# Nanobody recognition of a SIMPL domain protein

The target was a SIMPL domain-containing protein from a Planctomycetales bacterium. Its binding site combined a helix bearing both hydrophobic and acidic side chains with neighbouring strand and loop segments. All structures and binding effects described here were computed, not measured.

Target sequence: MKRMICGILVLAFSCQAAVRAEESRTISVSGHGEASAKPDMASFNVAVVTQASTAGEAMAANSSAATKVLEALKALGIAESDIRTNRLDVNPNYVNARNNEAPRITGYTATNQVFVEVRKLEDLGRVLDAVVEAGGNQLSGISFDIRDKVSLLDRARAQAVRDARRRAEIIADVAGIRVGRVMSIQESGSGGGPPVPMARAFAAVPIASGEQSLSVGVNVTYEIAE

Starting nanobody (VHH, 123 residues): QVQLQESGGGLVQPGGSLRLSCAASGDIYSNSMMGWYRQAPGHQRELVAVKLGRLAAMYTESVKGRFTISRDNARKMVYLQMNSLKPEDTAVYYCNAVIFRSTDDEYDQNDYWGQGTQVTVSS

The two are predicted to dock like this:
């Protein structure tokens, strides 16, 4: 038995013929903006690493030294919001097992690491000395950065849009047309990255020697006038 | 005028020692973070050691335990004591100073570099 299929074909011809995409004559360009500033802050990690034969002894020594480090930072005027604990652990130390032997615990290591921001670069050396004197025995992750990246990015954005307009006007002039109103703007590749952490601690320690740059891309579509 | 002047480079056998010296003008010395970089042929310049404060210093991993950076405030000198030298330590060594100055609204940063001194570890 064959059922009627004629009803499906009738729906195809009447309901979808009315809609057309609007045809606009347009110029699409990319613009690039870049803004630079010298670093005005620094950050680092400082760890208190202590070892003892028991976990309790390692932790007690660690807590005493860590408290002194935090108090030294506060005494220098480092705000609590600029200090963040990012590692706190106690781990057994092992003699590495040779074939088919169980590892032996020879002691314990306690680690307390804090991340510190220094808002005045001229203070960096004094702050680092104070944490070392207080019991900080590992320094790492020193980087230099710009405090106000939002303002710097906004400068780059403005430049990117101006660059897009400039490019569109050059194209329009040669083509014998005028650039009309903006039809769309899309930001692409926005921001510089976050501060790039040093991938290898001492091989890439950035001494702040120059400006950091942030860049912005935009894609702008203009209507063609005349 | 010379702002940073290195000395103490030379030829040494593996396992030997050298001490590099960097003399800084008083204006640079007093307000700077000073360090040593090195560059071997065909390689990028890399940090060796930096004196971050009176006590604090950082070293690249390959020189830890062998090299020591120090300052002599009276003489306005920065030293790099290099012990247990290896052929891979062969490079031109540069003294560097970075000055951080700040005002209420802005700070100025200047890099200063010496001319470099050659260290050669023969093997």
């Amino acid at each position: 038995m064959k059922r009627m299929i004629c009803g499906i074909l009738v729906l195809a011809f009447s309901c979808q013929a009315a809609v057309r995409a609007e045809e606009s004559r347009t110029i699409s360009v990319s613009g690039h903006g870049e803004a630079s500033a010298k670093p005005d802050m620094a950050s680092f990690n400082v760890a208190v690493v202590t070892q003892a034969s028991t976990a309790g002894e390692a932790m007690a020594a660690n807590s005493s030294a860590a408290t002194k480090v935090l108090e030294a930072l506060k005494a220098l005027g480092i705000a609590e919001s600029d200090i963040r604990t990012n590692r706190l652990d106690v781990n057994p130390n092992y003699v590495n097992a040779r074939n088919n032997e169980a590892p032996r615990i020879t002691g314990y290591t306690a680690t307390n690491q804090v991340f510190v921001e220094v808002r005045k670069l001229e203070d960096l050396g004094r702050v680092l000395d104070a944490v070392v004197e207080a019991g900080g025995n590992q320094l790492s992750g020193i980087s230099f950065d710009i405090r106000d990246k939002v303002s710097l990015l906004d400068r780059a954005r403005a430049q990117a849009v101006r660059d897009a307009r400039r490019r569109a006007e050059i194209i329009a002039d040669v083509a014998g047309i005028r650039v009309g109103r903006v039809m769309s703007i899309q930001e692409s590749g926005s921001g510089g990255g976050p501060p790039v952490p040093m991938a290898r601690a001492f091989a890439a320690v950035p001494i702040a020697s120059g400006e950091q740059s942030l860049s912005v891309g935009v894609n702008v579509t203009y209507e063609i006038a005349e | 005028q010379v702002q940073l002047q290195e000395s103490g480079g030379g030829l040494v056998q593996p396992g030997g020692s050298l001490r590099l010296s960097c003399a800084a003008s008083g204006d640079i010395y007093s307000n700077s973070m000073m360090g040593w970089y090195r560059q071997a042929p065909g390689h990028q310049r890399e940090l060796v050691a930096v004196k971050l404060g009176r006590l604090a210093a950082m070293y690249t991993e390959s020189v830890k335990g062998r090299f020591t950076i120090s300052r002599d405030n009276a003489r306005k000198m920065v030293y790099l004591q290099m012990n247990s030298l290896k052929p891979e330590d062969t490079a031109v060594y540069y003294c560097n100073a970075v000055i951080f100055r700040s005002t209420d609204d802005e700070y100025d940063q200047n890099d200063y570099w010496g001319q470099g001194t050659q260290v050669t570890v023969s093997s």

Numbering is sequential along each chain and follows no antibody scheme. In the starting complex, the binder's CDR2 loop lay against target L128, D129, V132, E133 and I142. CDR3 reached target K38 and L121, while binder Y37, V50 and V98 gathered around target I207. Each variant was made from the best design so far, called the parent, and all mutations were in the binder.

## 1. L55->G

In CDR2, L55 rested against target D129, V132 and E133, with a backbone hydrogen bond to D129. Mutation to glycine brought a predicted loss, and no reliable binding pose emerged. Removing the leucine probably uncovered part of the helix and loosened the loop.

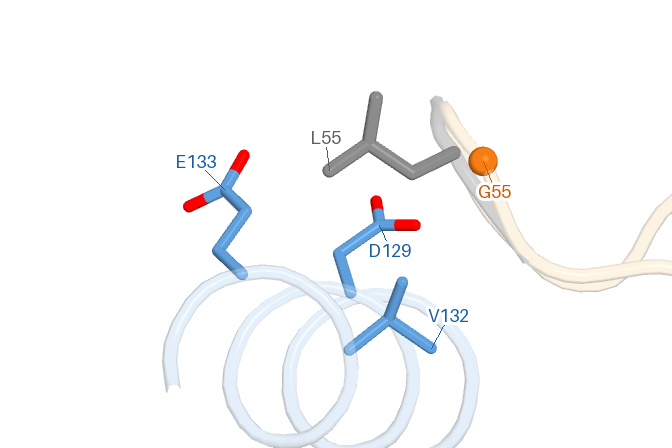
L55->G beside target D129, V132 and E133, with the old side chain in gray, the new residue in orange and the target in blue. Dashes in these pictures mark polar contacts in a single prediction; the discussion ignores those that don't recur across predictions.

## 2. Y107->G

Y107 in CDR3 touched target D40 and L121. Removing its ring left predicted binding about the same, and the parent was kept. Glycine made no lasting contact and the pose shifted: binder Q109 lost its backbone hydrogen bond to target K38, and binder E106 approached the like-charged target E211. The ring appeared dispensable, though it may have helped set the orientation.

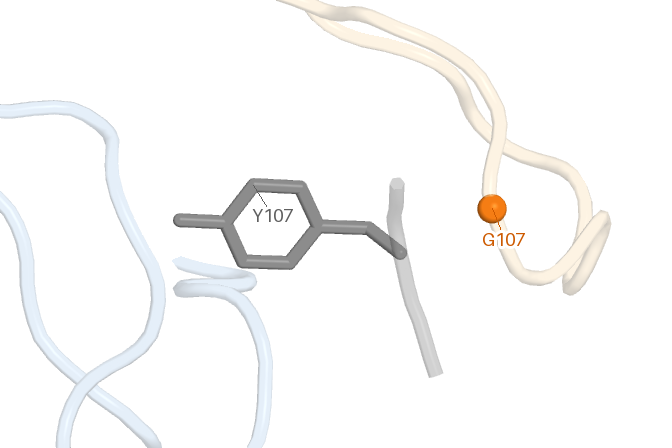
Y107->G, with the parent laid onto the new pose and no target residue close enough to draw.

## 3. L52->I/R54->K/Y59->R/F100->Y

In CDR2, L52 contacted target L128 and I142, R54 formed a salt bridge with target E133 and a backbone hydrogen bond to D129, and Y59 had no regular partner. In CDR3, F100 lay against target L121 and F144. Together the mutations gave a predicted loss. The variant could not be placed with confidence, so the damage could not be traced to any one change.

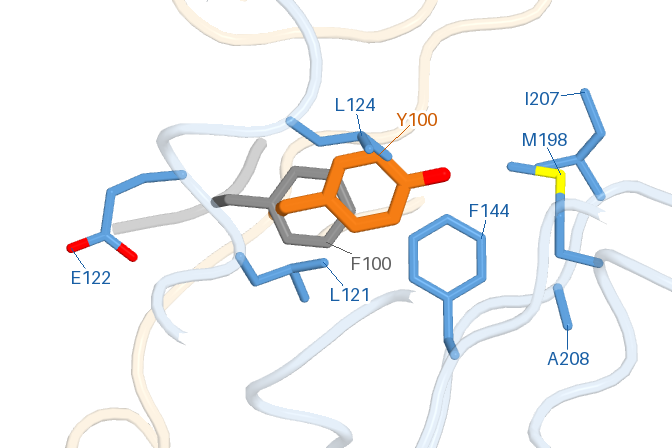
F100->Y among target residues including L121, E122, L124 and F144.

## 4. G53->H/L55->I/A56->P/Y59->F

These mutations all fell in CDR2. G53 grazed target G125 and D129, L55 covered D129, V132 and E133, and A56 touched L128, while Y59 stood apart. Both L55 and A56 had backbone hydrogen bonds to target D129. The result was a predicted loss, with no dependable pose. Proline lacks a backbone hydrogen-bond donor and histidine needs more room than glycine, so either may have disturbed the fit, but neither was isolated.

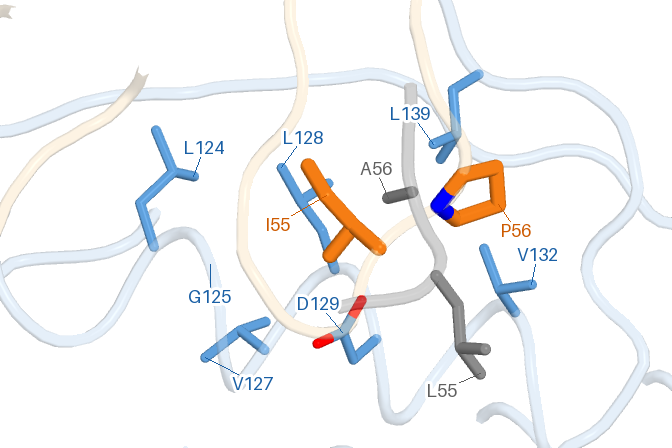
L55->I/A56->P laid onto the parent's pose, near target L128, D129, V132 and L139.

## 5. I99->T

I99 in CDR3 had no consistent contact with the target. Threonine produced a predicted gain, and this variant became the parent. The new residue had no consistent contact either, so the interface did not explain the improvement.

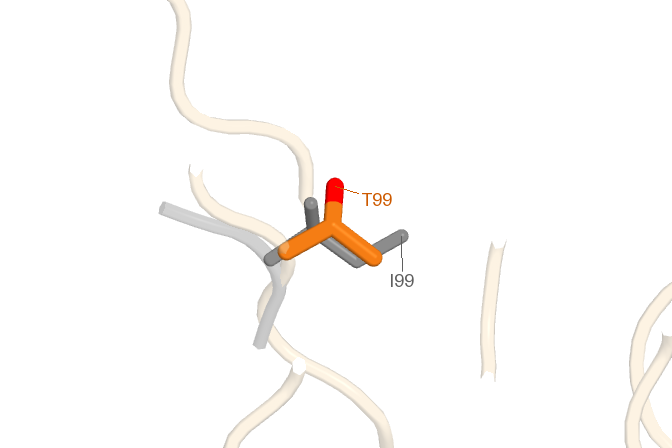
I99->T, with no target residue near enough to be shown.

## 6. G53->R

Binder G53 only brushed target G125 and D129. A large predicted loss followed its mutation to arginine, and the pose became uncertain. Although the nearby aspartate offered an opposite charge, the loop probably passed too close to the helix to accommodate a long side chain.

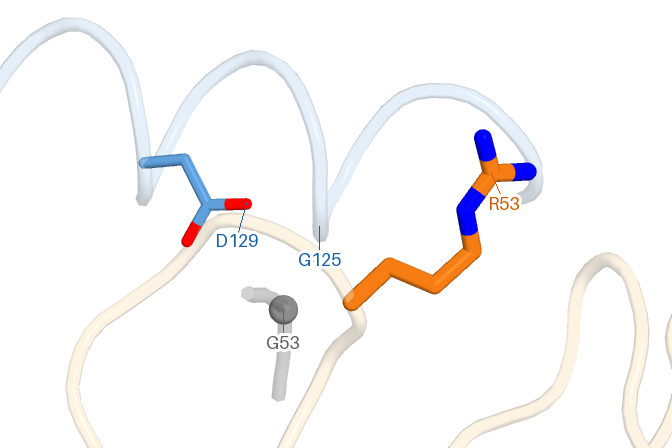
G53->R laid onto the parent's pose, beside target G125 and D129.

## 7. A56->T

A56 in CDR2 sat against target L128 and made a backbone hydrogen bond to D129. With threonine came a large predicted gain, and the mutation joined I99->T in the parent. T56 kept the contact with target L128 and also reached L139 on the strand, although the backbone bond was no longer seen. Its branched side chain probably filled hydrophobic space that alanine had left open.

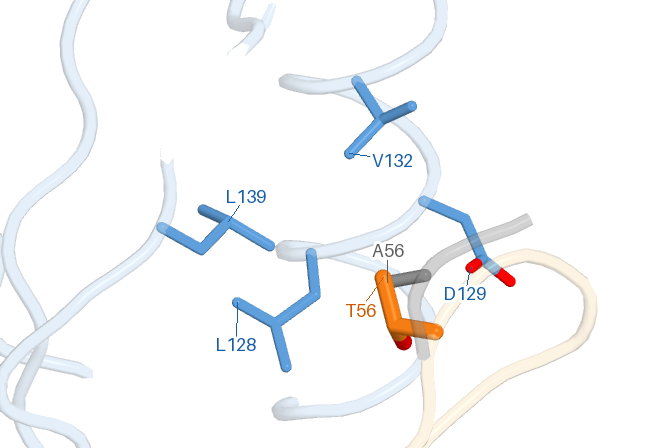
A56->T with target L128, D129, V132 and L139.

## 8. L55->G

In the parent carrying T56 and T99, L55 still covered target D129, V132 and E133 and kept its backbone bond to D129. Glycine caused a predicted loss in this setting too. Only a glancing contact with target D129 remained, suggesting that better packing at binder position 56 could not replace the leucine.

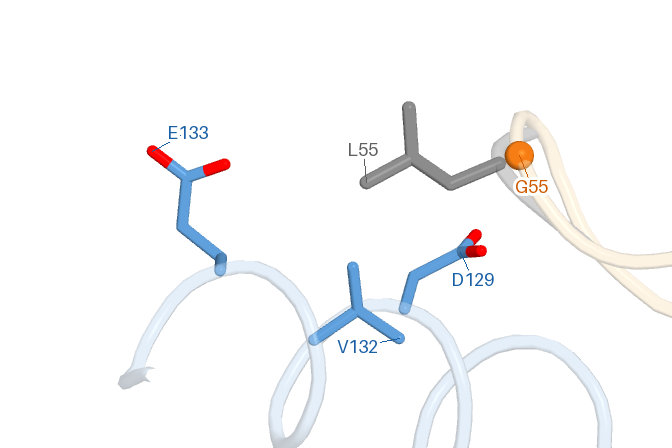
L55->G facing target D129, V132 and E133.

## 9. G53->S

This mutation put a small polar side chain where binder G53 skimmed target G125 and D129. It gave a predicted loss, even though serine pressed against G125 and hydrogen-bonded to D129. Taken with the arginine and histidine variants, this suggested that glycine's small size or backbone freedom was worth more than an added contact.

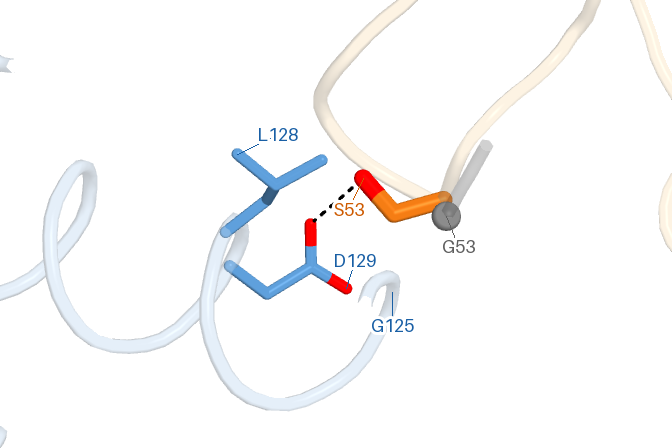
G53->S next to target G125, L128 and D129.

## 10. L55->F/T56->A/V98->M/D108->E

In CDR2, L55 lay over target D129, V132 and E133, and T56 spanned L128 and L139. In CDR3, V98 now touched target S209, and D108 had no stable partner. The combination ended in a predicted loss.

F55 preserved the leucine's contacts, M98 met target I207, E108 stayed unengaged, and binder R54 gained packing and a salt bridge with target D129. A56, however, no longer reached target L139. That reversal of variant 7 was a plausible cause, though the other mutations may have contributed.

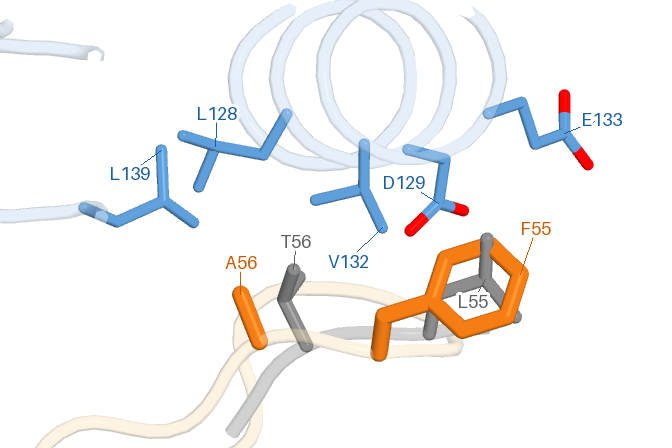
L55->F/T56->A against target L128, D129, V132, E133 and L139.

## 11. Q109->R

Q109 in CDR3 leaned on target K38, made a backbone hydrogen bond to it, and also bonded to the backbone of target P39 and A208. Arginine made little difference to predicted binding and was not adopted. It kept these contacts except the bond to K38. Binder Y107 meanwhile gained hydrogen bonds to the backbone of target L121 and E122 and a contact with R147, so the changes may have offset one another.

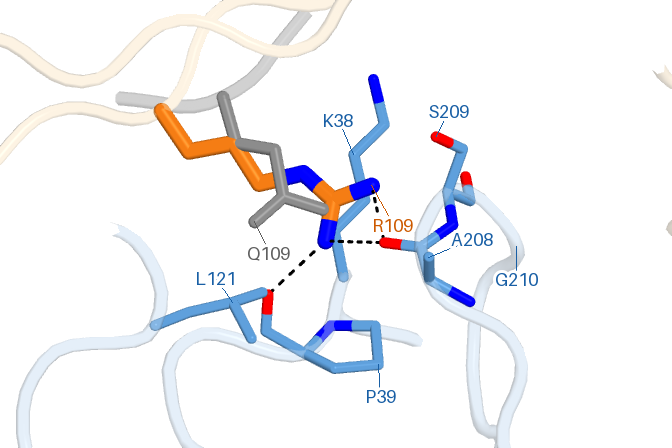
Q109->R near target K38, P39, L121 and A208.

## 12. Q109->S

The same glutamine, linking target K38, P39 and A208, was shortened to serine. Predicted binding held roughly level, and the parent stayed. Serine retained only the backbone hydrogen bond to target K38. The glutamine's side-chain bonds apparently added little, perhaps because polar groups must give up water to form them.

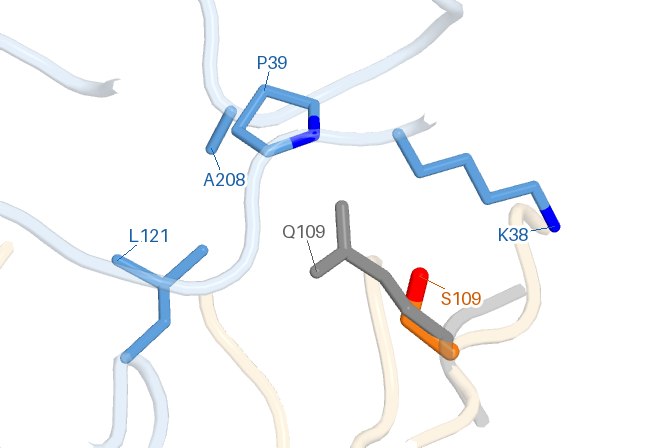
Q109->S alongside target K38, P39, L121 and A208.

## 13. N31->D/M33->I/T56->V/D111->S

In CDR1, N31 had no settled contact, and M33 lightly touched target L124, F144 and A208. T56 in CDR2 rested on target L128 and L139, and D111 in CDR3 on target S209. This variant yielded a predicted gain and became the parent.

I33 now lay against target I207, V56 kept the threonine's partners, and D31 and S111 grazed target E122 and A208, respectively. Binder V98 also gained contact with target I207, and binder W113 with A208. Valine's methyl, in place of a hydroxyl, may have suited the leucines, and closer packing on the target loop may have helped, but no single mutation could be credited.

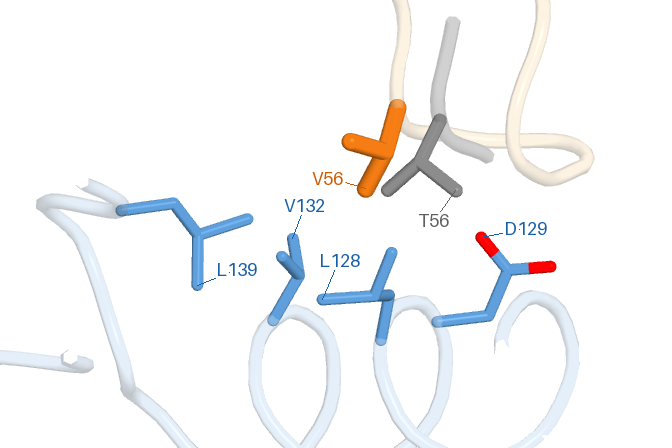
T56->V beside target L128, D129, V132 and L139.

## 14. Q109->N

In the new parent, Q109 had a backbone hydrogen bond to target K38 and a bond to the backbone of P39. The shorter asparagine was essentially neutral in the prediction and was not carried forward. It kept both bonds and nestled against target K38, which also gained a salt bridge with binder D108. As with arginine and serine, side-chain length seemed to matter little here.

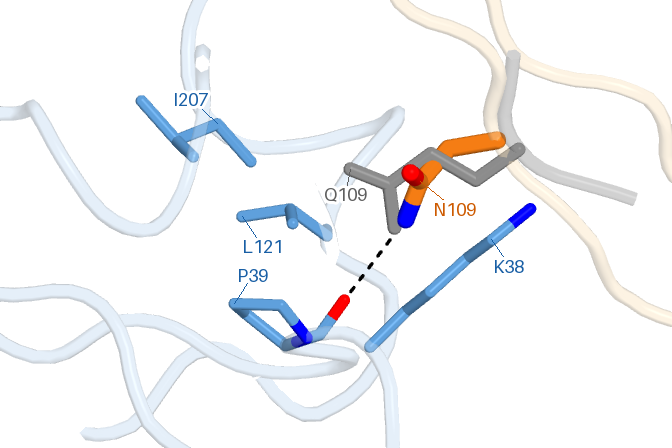
Q109->N with target K38, P39, L121 and I207.

## 15. Y29->S

Y29 in CDR1 made no sustained contact with the target. Serine brought neither a clear predicted gain nor a loss, so the parent was retained. It too stayed off the target, consistent with a position outside the interface.

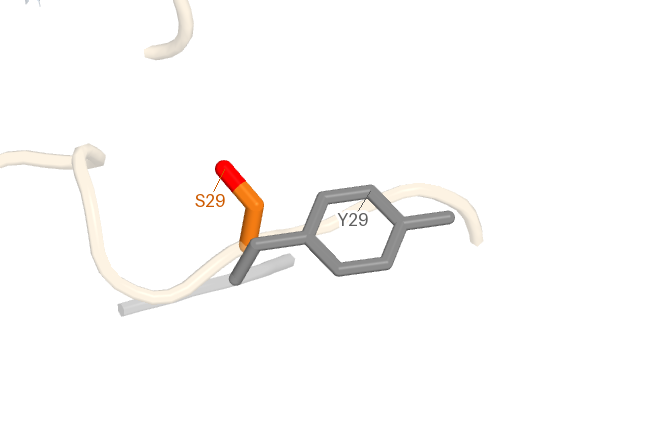
Y29->S, with no target residue within drawing distance.

## The final design and what the target favored

The best design was variant 13, which differed from the start by N31->D/M33->I/A56->V/I99->T/D111->S. It showed a large predicted gain over the starting nanobody, and its interface was modelled with confidence.

Final sequence: QVQLQESGGGLVQPGGSLRLSCAASGDIYSDSIMGWYRQAPGHQRELVAVKLGRLVAMYTESVKGRFTISRDNARKMVYLQMNSLKPEDTAVYYCNAVTFRSTDDEYDQNSYWGQGTQVTVSS

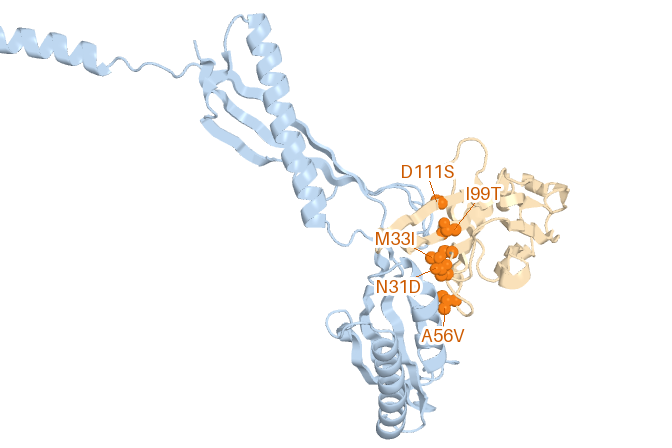
The final complex, with the target in pale blue, the binder in pale orange and the side chains that differ from the start as orange spheres.

The predictions favored a closely fitted, largely hydrophobic CDR2. Binder L52 and M58 covered target I142, with L52 also on L128. Binder R54 paired with target E133, L55 lay over V132, and both made backbone hydrogen bonds to D129. The clearest preference was for a small branched side chain at binder position 56, threonine or valine, reaching target L128 and L139.

A second, mostly nonpolar surface, formed by binder I33, Y37, L47, N96, V98 and W113, held target P206, I207 and A208, while binder F100 met target L121 and E122. None of these binder residues was varied alone, so their individual needs remained uncertain. Binder position 109 engaged target K38 but accepted polar side chains of different lengths. The tyrosines at 29 and 107 appeared dispensable, and threonine was favored over isoleucine at 99 without a steady contact.

The predictions argued against adding a side chain at binder position 53, stripping the leucine from 55, or leaving only alanine at 56. Extra hydrogen bonds and salt bridges were no dependable sign of improvement, and the better guide was filling hydrophobic space while letting CDR2 stay close to the helix.